# Fitting a nanobody to a threonine/serine exporter family protein

How can a binder cover greasy side chains without stranding the charges and backbone groups beside them? This site poses that problem, mixing hydrophobic, acidic and basic residues across strands and adjoining helices. Burying hydrocarbon is generally favorable, but a polar group taken out of water needs a new partner.

The target is a threonine/serine exporter family protein from Enterocloster aldenensis, possibly a single domain of it.

Target sequence: MEVSRYLDLFVDIGQAMLEAGAGIHRVEDTIYRLCGAYGLGRADIFAIRSLILVTIREDTGKSYTDSRRIYGIGTNMARLEELNALSRYICRERPEAAEIDSEKGRMRGEEDEGKI

Starting nanobody (VHH): EVQLVESGGGLVQPGGSLRLSCAASGSISSFNAHAWYRQAPGKGRELVAGILRSGATAYADSVKGRFTISRDNAKNTLYLQMNSLRPEDTAVYYCAFRKTRYEEGTITDYWGQGTLVTVSS

Backbone model:
Amino acid sequence: MEVSRYLDLFVDIGQAMLEAGAGIHRVEDTIYRLCGAYGLGRADIFAIRSLILVTIREDTGKSYTDSRRIYGIGTNMARLEELNALSRYICRERPEAAEIDSEKGRMRGEEDEGKI
Amino acid sequence: EVQLVESGGGLVQPGGSLRLSCAASGSISSFNAHAWYRQAPGKGRELVAGILRSGATAYADSVKGRFTISRDNAKNTLYLQMNSLRPEDTAVYYCAFRKTRYEEGTITDYWGQGTLVTVSS
């Protein structure tokens, strides 16, 4: 199934939100709601300023884990608003993974160019 | 309300080992995550290791391969096995338990008092 692909995409969104200055509670809540909208299984989430760690447990007993190191946190309210809107859209419309990927790619193309 | 008490800290030579324990006053199985943090003098508190309810773990790069987080739900205790200790591991170590209530939108972290680990010749 595509659980690990959707989990990866949702953690990407959570990571982007955290890097843009979202509060920890918002990041955990967003990932939780995204996982719930797609019925991925029971989610346990641990987000802090330096790390996002997520596990999904399916009813079958199979588990999926994703973790992300966070190296830089800024403040970008416009991007945060875009990411919040994207997450609401995804929860409501439940697009296919490819569409989510495309939207993230478009938003990344509008990012401030990072230094190395 | 859970109360957490760390133990097992002390003075140890470089290359040595210590095992930290974090005893909880109640059941730990309902928490979303358990973690060890440390704070060296003059520095901020940093994650050392975390473990989710599922058993999935994450480690700081500086301790990976040397430290192991584990827990015993029956004994309501979180552990940190620390091997190959280095002077830079000197810090106060804290355990923390996280409860997230998604329906209420709240995150609560519960902290122990800390246990000092000193790695010195």

Numbering runs sequentially along each chain and follows no antibody scheme. All structures and outcomes are computed rather than measured, so every verdict on binding is a prediction.

At the start, the binder's CDR2 loop lies against the target's strands, while CDR3 reaches the helices. Each trial is compared with the parent sequence, the best design up to that point.

## 1. What does A56G do in CDR2?

Result: A56G ranks better and enters the parent sequence. Binder Ala56 rests against target Thr65, whereas glycine only grazes Leu53, Thr55 and Thr65. Binder Leu47 gains contact with target Leu51, and binder Leu52 with target Ile45, while binder Ser54 switches its hydrogen bond from target Thr55 to Asp44. Removing the methyl group may let the loop settle more comfortably on the strands.

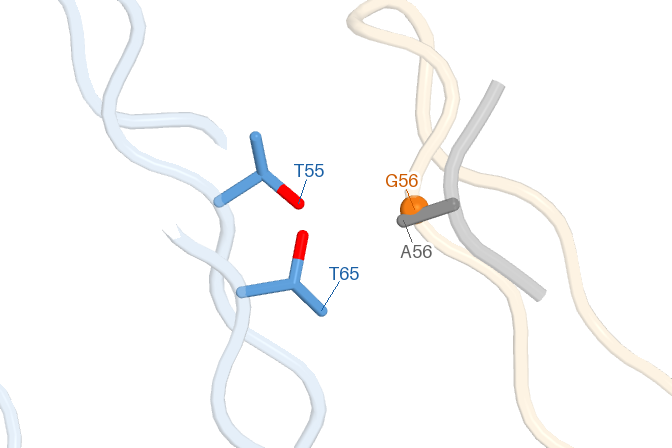
A56G, with the old side chain in gray, the new residue in orange, and target Thr55 and Thr65 in blue. Only one of the repeated predictions is pictured each time, with dashes for its possible hydrogen bonds; the discussion ignores those that don't recur across predictions.

## 2. How do A35N, R53N and R98Q fare together?

Result: They rank far worse, and the binder cannot be placed reliably. In the parent sequence, Ala35 skims target Phe46, while Arg53 and Arg98 form salt bridges with target Asp44 and Glu28, respectively. Neutral amides cannot replace those charge pairs, a plausible cost, although no single substitution can be blamed.

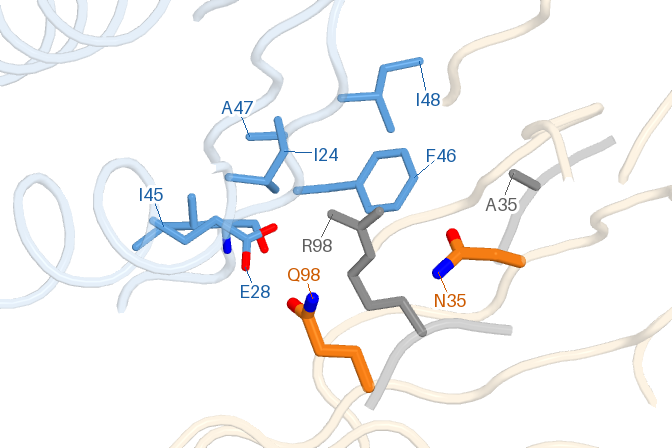
R98Q and A35N, with target residues including Glu28, Phe46 and Ala47.

## 3. What follows from I107Y in CDR3?

Result: I107Y is predicted to be neutral and is not kept. Binder Ile107 lies against the target's helical Ile24, His25 and Glu28, and tyrosine retains the first two contacts. Elsewhere, binder Asn32 gains a hydrogen bond to the backbone of target Ile45. The position seems to accept a ring without profiting from it.

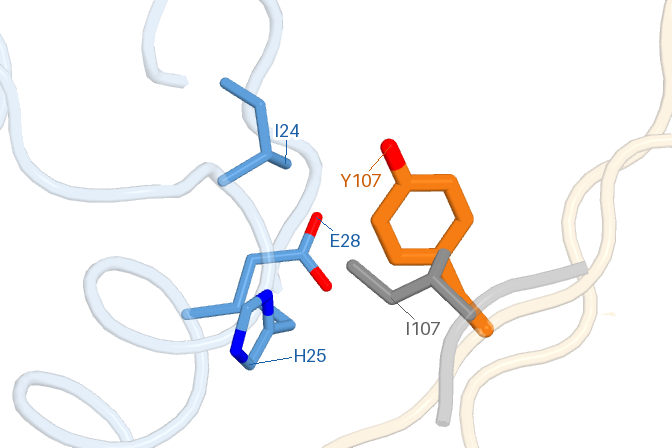
I107Y beside target Ile24, His25 and Glu28.

## 4. How does S54L affect the complex?

Result: S54L is predicted to stabilize the complex and is carried forward. Binder Ser54 touches target Thr55 and hydrogen-bonds to Asp44. Leucine gives up the side-chain bond but spreads across target Arg42, Ala43, Asp44, Thr55 and Arg57, with backbone hydrogen bonds to Asp44 and Arg57. Further backbone bonds link binder Gly56 to target Thr55 and binder Asn32 to target Ile45. Charged residues have hydrocarbon stems, which probably explains why leucine suits such a polar patch.

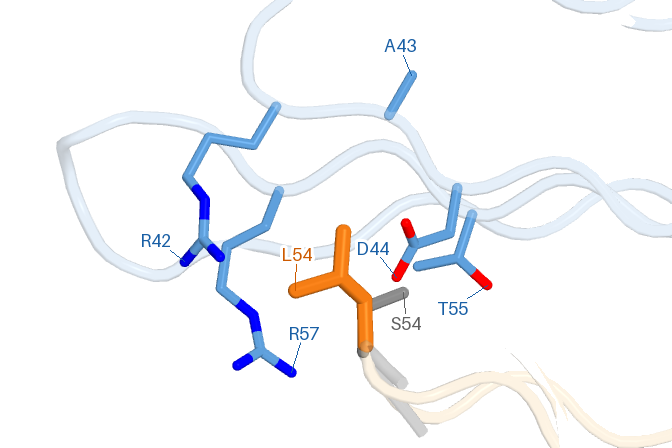
S54L among target Arg42, Ala43, Asp44, Thr55 and Arg57.

## 5. What comes of combining I28L, R53K and T106I?

Result: The combination is a predicted gain, and all three join the parent sequence. Binder positions 28 and 106 make no lasting target contact before or after. Lys53 trades arginine's salt bridge and packing with target Asp44 for a backbone hydrogen bond, and remains near the like charge of target Arg42. Binder Glu103 gains a backbone bond with target Arg33. These contacts do not clearly explain the gain or assign it to one substitution.

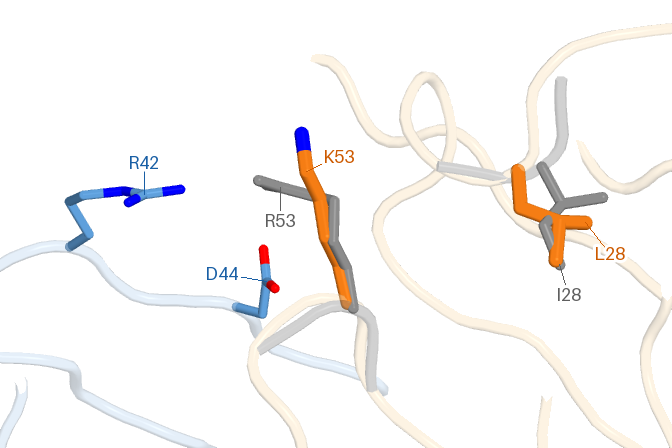
R53K and I28L, with target Arg42 and Asp44.

## 6. What happens with A58L in CDR2?

Result: A58L is predicted to be strongly deleterious. Both alanine and leucine contact target Leu51 and Leu53, but binder Leu52 loses its contact with target Phe46. The larger side chain finds no new partner and may instead push the loop out of position.

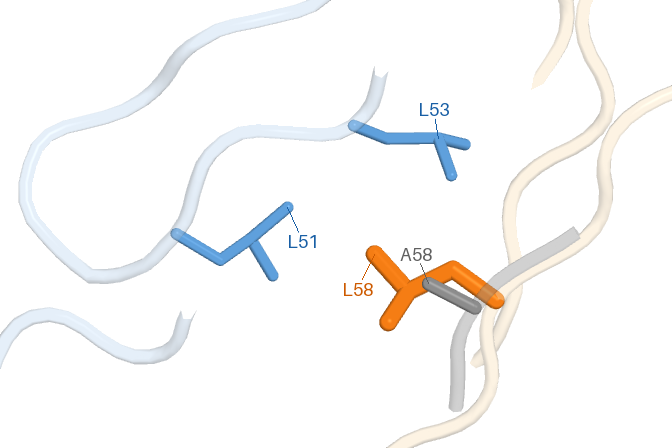
A58L next to target Leu51 and Leu53.

## 7. How does the reversal L54S compare?

Result: L54S ranks worse. Serine recovers its side-chain hydrogen bond to target Asp44, but its packing shrinks to Thr55 alone. Binder Lys53 and Gly56 also lose their backbone bonds with the target. Broad coverage appears to be worth more here than one hydroxyl bond.

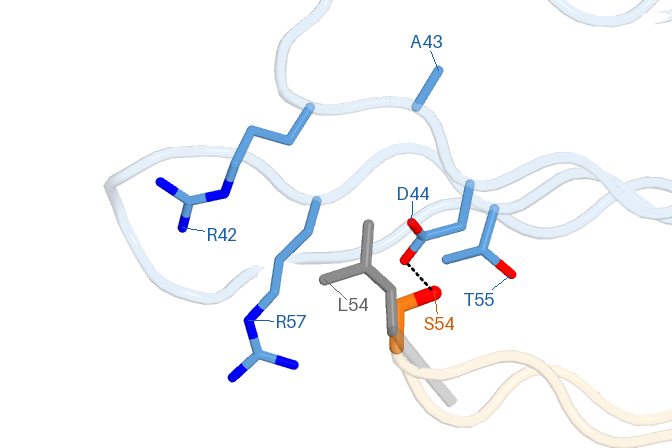
L54S with target Arg42, Asp44, Thr55 and Arg57 in view.

## 8. What about L54Q at the same position?

Result: L54Q is a predicted loss. Glutamine hydrogen-bonds to target Asp44 and leans on Asp44 and Arg57, covering less of the patch than leucine. The backbone bonds from binder Lys53 and Glu103 to the target disappear. Length alone seems a poor substitute for leucine's branched, nonpolar shape.

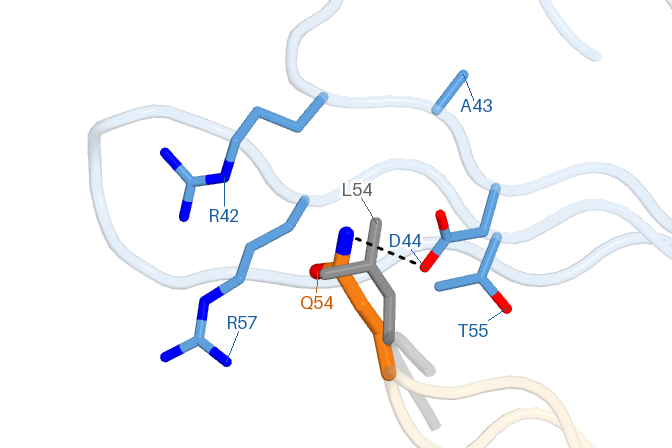
L54Q amid target residues including Asp44 and Arg57.

## 9. What do L54E, G56E and T100V do jointly?

Result: They rank far worse, leaving no trustworthy model of the complex. The substitutions replace binder Leu54 and Gly56 on the strands with carboxylates and remove the hydroxyl through which Thr100 can bond to target Glu28. Repulsion from target Asp44 and crowding are both possible, but the effects cannot be separated.

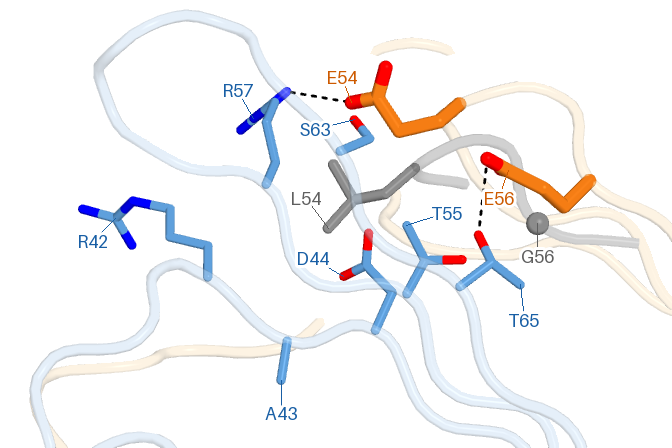
L54E and G56E, with target residues including Asp44, Thr55 and Thr65.

## 10. Where do L54Q, G56L and Y102F leave the design?

Result: The set brings a large predicted loss, with no dependable binding geometry. In the parent sequence, Tyr102 contacts target Glu28, Tyr32 and Ile45 and hydrogen-bonds to the Ile45 backbone. Phenylalanine lacks the hydroxyl, but its share of the loss is unknown, since L54Q already ranks worse alone and G56L adds bulk near target Thr55.

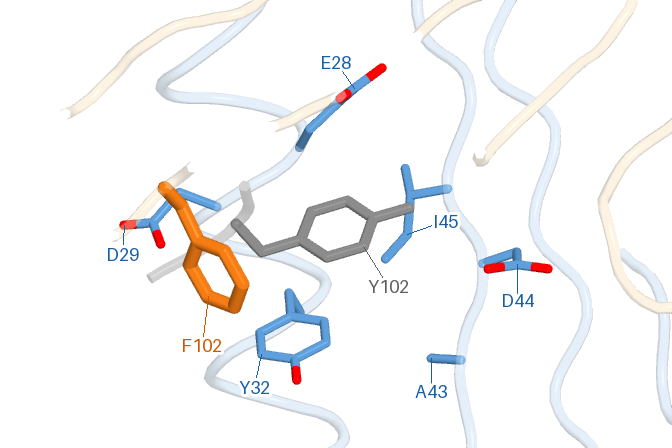
Y102F, superimposed on the parent sequence's pose, near target Glu28, Tyr32 and Ile45.

## 11. What is the effect of N32Y in CDR1?

Result: N32Y is predicted to destabilize the complex greatly. Binder Asn32 hydrogen-bonds to the backbone of target Ile45, whereas tyrosine bonds to Glu28 and touches Asp44. Meanwhile, binder Thr100 loses target Glu28, binder Leu52 loses target Phe46, and binder Glu103 loses target Arg33. The ring apparently makes its new contacts at the expense of existing ones.

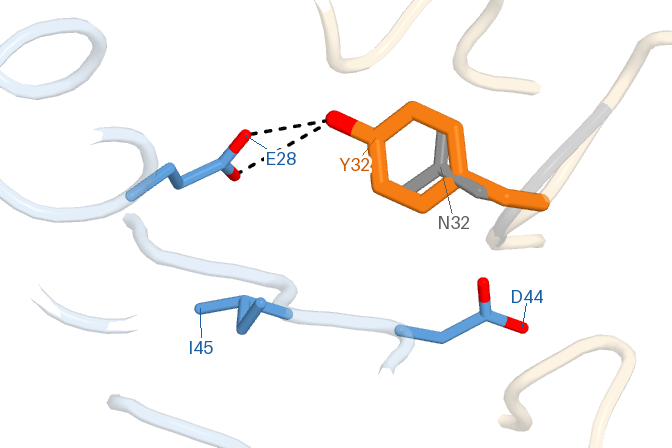
N32Y beside target Glu28, Asp44 and Ile45.

## 12. How does the design respond to N32Q, G50P and K53F?

Result: Together they are predicted to be harmless, and the parent sequence stays. Binder Gln32 exchanges the bond to target Ile45 for contact with Asp44. Where binder Gly50 just brushes target Leu53, proline meets Phe46, Leu51 and Leu53. Binder Phe53 keeps the backbone bond to target Asp44 and removes a positive charge near Arg42. Gains and losses may cancel.

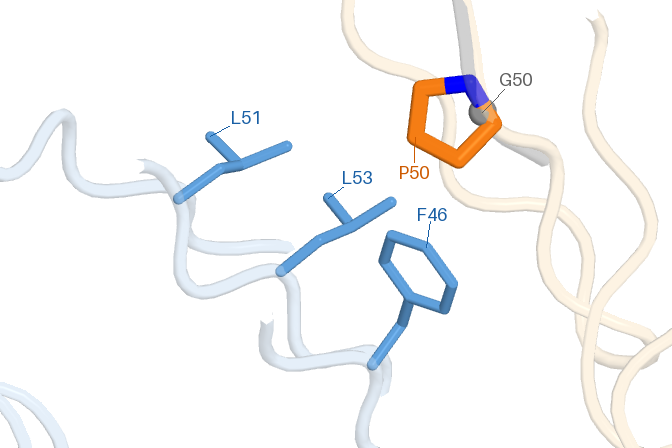
G50P with target Phe46, Leu51 and Leu53.

## 13. What does the reversal G56A change?

Result: G56A ranks far worse. Alanine again touches target Thr65, but glycine's backbone bond to Thr55 is gone. Binder Asn32 also loses its bond to target Ile45, and binder Leu54 its contact with target Arg42. Together with trial 1, this suggests that even a methyl group hinders the loop's close approach.

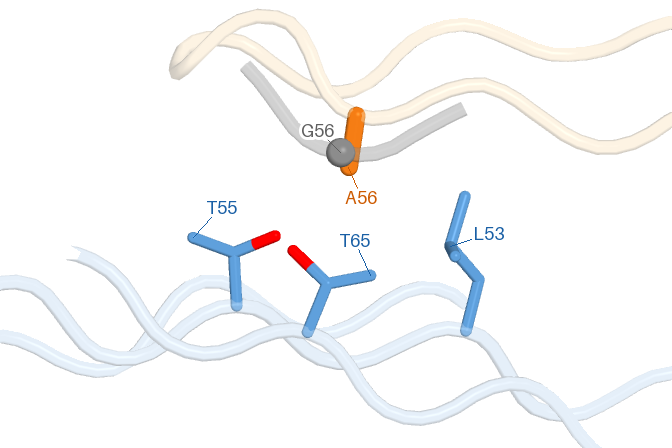
G56A near target Leu53, Thr55 and Thr65.

## 14. How do L54S, G56A and I107T rank as a set?

Result: The set is predicted to be very harmful. Binder Ser54 engages only target Thr55, and Ala56 swaps the backbone bond for contact with target Thr65. Binder Thr107 hydrogen-bonds to target Glu28 but gives up packing against Ile24 and His25. The first two substitutions each rank worse alone, so threonine's own effect is unresolved.

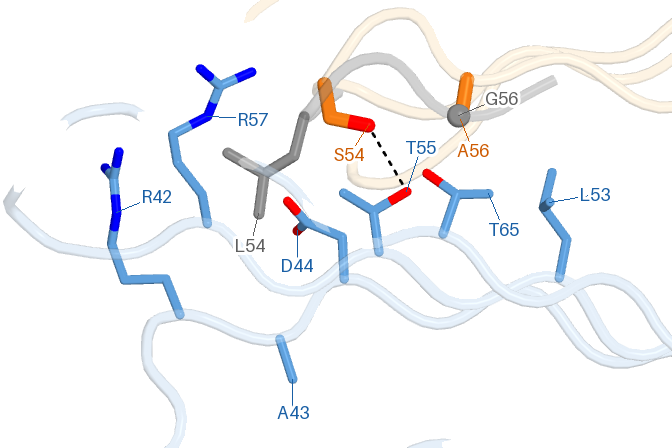
L54S and G56A, with target residues including Asp44, Thr55 and Thr65.

## 15. What do L52E, L54P and G55D do to CDR2?

Result: They rank far worse, and the binder's placement becomes uncertain. In the parent sequence, Leu52 spans target Asp44, Phe46, Leu53, Val54 and Thr55, Leu54 covers the neighboring patch, and Gly55 has no persistent contact. Burying a charge, losing a backbone NH to proline and restricting a flexible glycine position could each contribute.

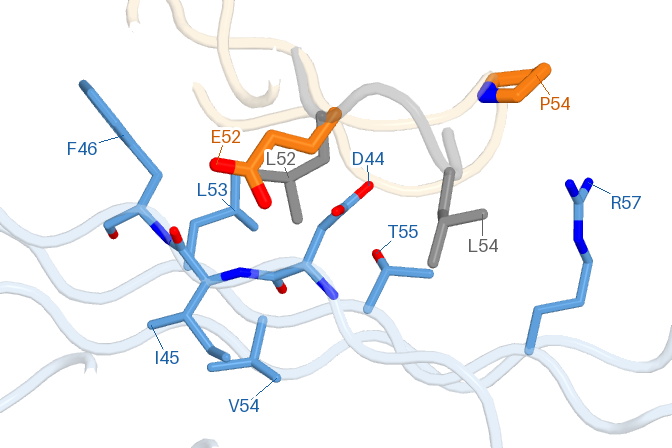
L52E and L54P, overlaid on the parent sequence's pose, near target Asp44, Phe46 and Thr55.

## 16. How does G56V fare?

Result: G56V is a large predicted loss. Valine contacts target Leu53 and Thr55 but forfeits the backbone bond to Thr55. Binder Leu52 loses target Val54, and binder Lys53 its bond to target Asp44. As with alanine, the side chain probably acts as a wedge.

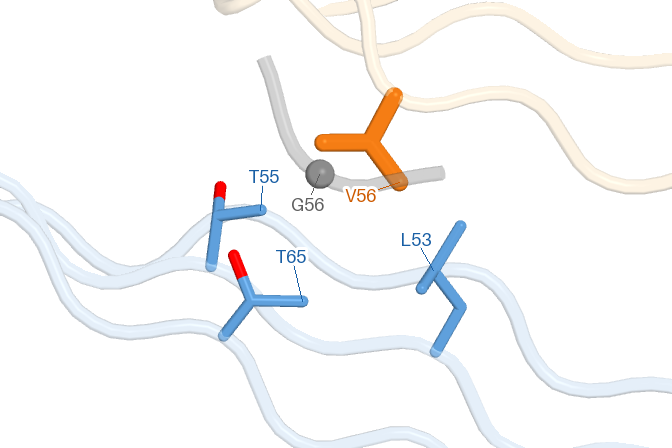
G56V beside target Leu53, Thr55 and Thr65.

## 17. What happens when R98E reverses a charge in CDR3?

Result: R98E is predicted to be highly deleterious, and no reliable arrangement of the complex emerges. Binder Arg98 pairs with target Glu28, lies against Phe46 and hydrogen-bonds to the Ala47 backbone. Glutamate is shorter, has no side-chain donor and would face a like charge, so it likely undermines all three roles.

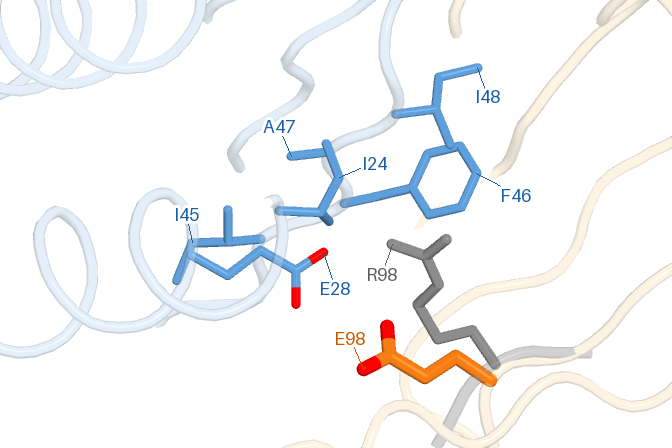
R98E, placed on the parent sequence's pose, near target Glu28, Phe46 and Ala47.

## 18. What is the combined effect of A33M, K53N and L54Q?

Result: The three rank far worse. Binder Met33 adds target Leu53 to alanine's contact with Phe46, and binder Asn53 keeps the backbone bond to target Asp44. However, binder Gln54 misses target Arg42 and Ala43, and binder Leu52 loses target Phe46. Methionine may crowd that ring, but its effect is not isolated.

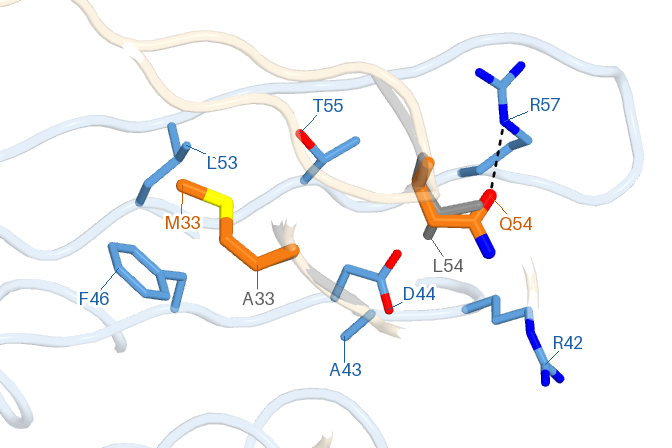
L54Q and A33M, with target residues including Asp44, Phe46 and Arg57.

## Which design ranks best overall?

The design from trial 5 ranks far better than the start, and its interface is predicted with confidence. It carries I28L, R53K, S54L, A56G and T106I.

Final sequence: EVQLVESGGGLVQPGGSLRLSCAASGSLSSFNAHAWYRQAPGKGRELVAGILKLGGTAYADSVKGRFTISRDNAKNTLYLQMNSLRPEDTAVYYCAFRKTRYEEGIITDYWGQGTLVTVSS

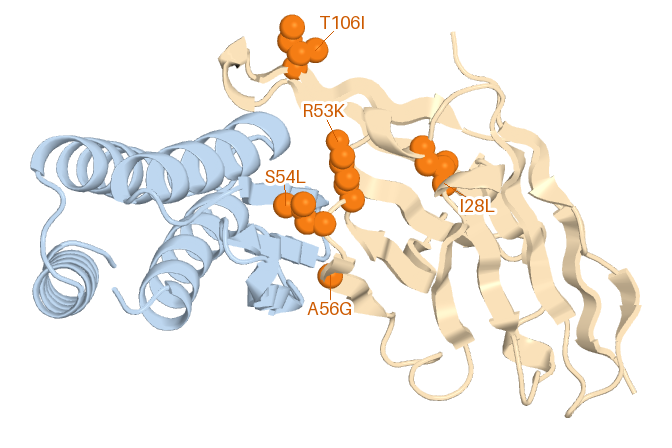
The whole final complex, with the target in pale blue, the binder in pale orange and side chains that differ from the start as orange spheres.

## What does this target want from a binder?

On the strands, the predictions favor a close-fitting, largely nonpolar CDR2. The clearest preferences are leucine at binder position 54, covering the patch around target Asp44, and glycine at 56, bonding through its backbone to target Thr55. Binder Ala33, Leu47, Leu52 and Ala58 together cover the hydrophobic surface formed by target Phe46, Ile48, Leu51 and Leu53.

Toward the helices, the predictions favor arginine at binder position 98, opposite target Glu28. Binder Thr100 also bonds to that glutamate, while Asn32 and Tyr102 bond to the backbone of target Ile45, though the separate value of these bonds is uncertain. Binder position 107 accepts isoleucine or tyrosine.

The predictions disfavor side chains at binder position 56, serine or glutamine at 54, leucine at 58, tyrosine at 32 and an acid at 98. A larger residue can add contacts and still rank worse, so each substitution is best judged together with what its neighbors lose.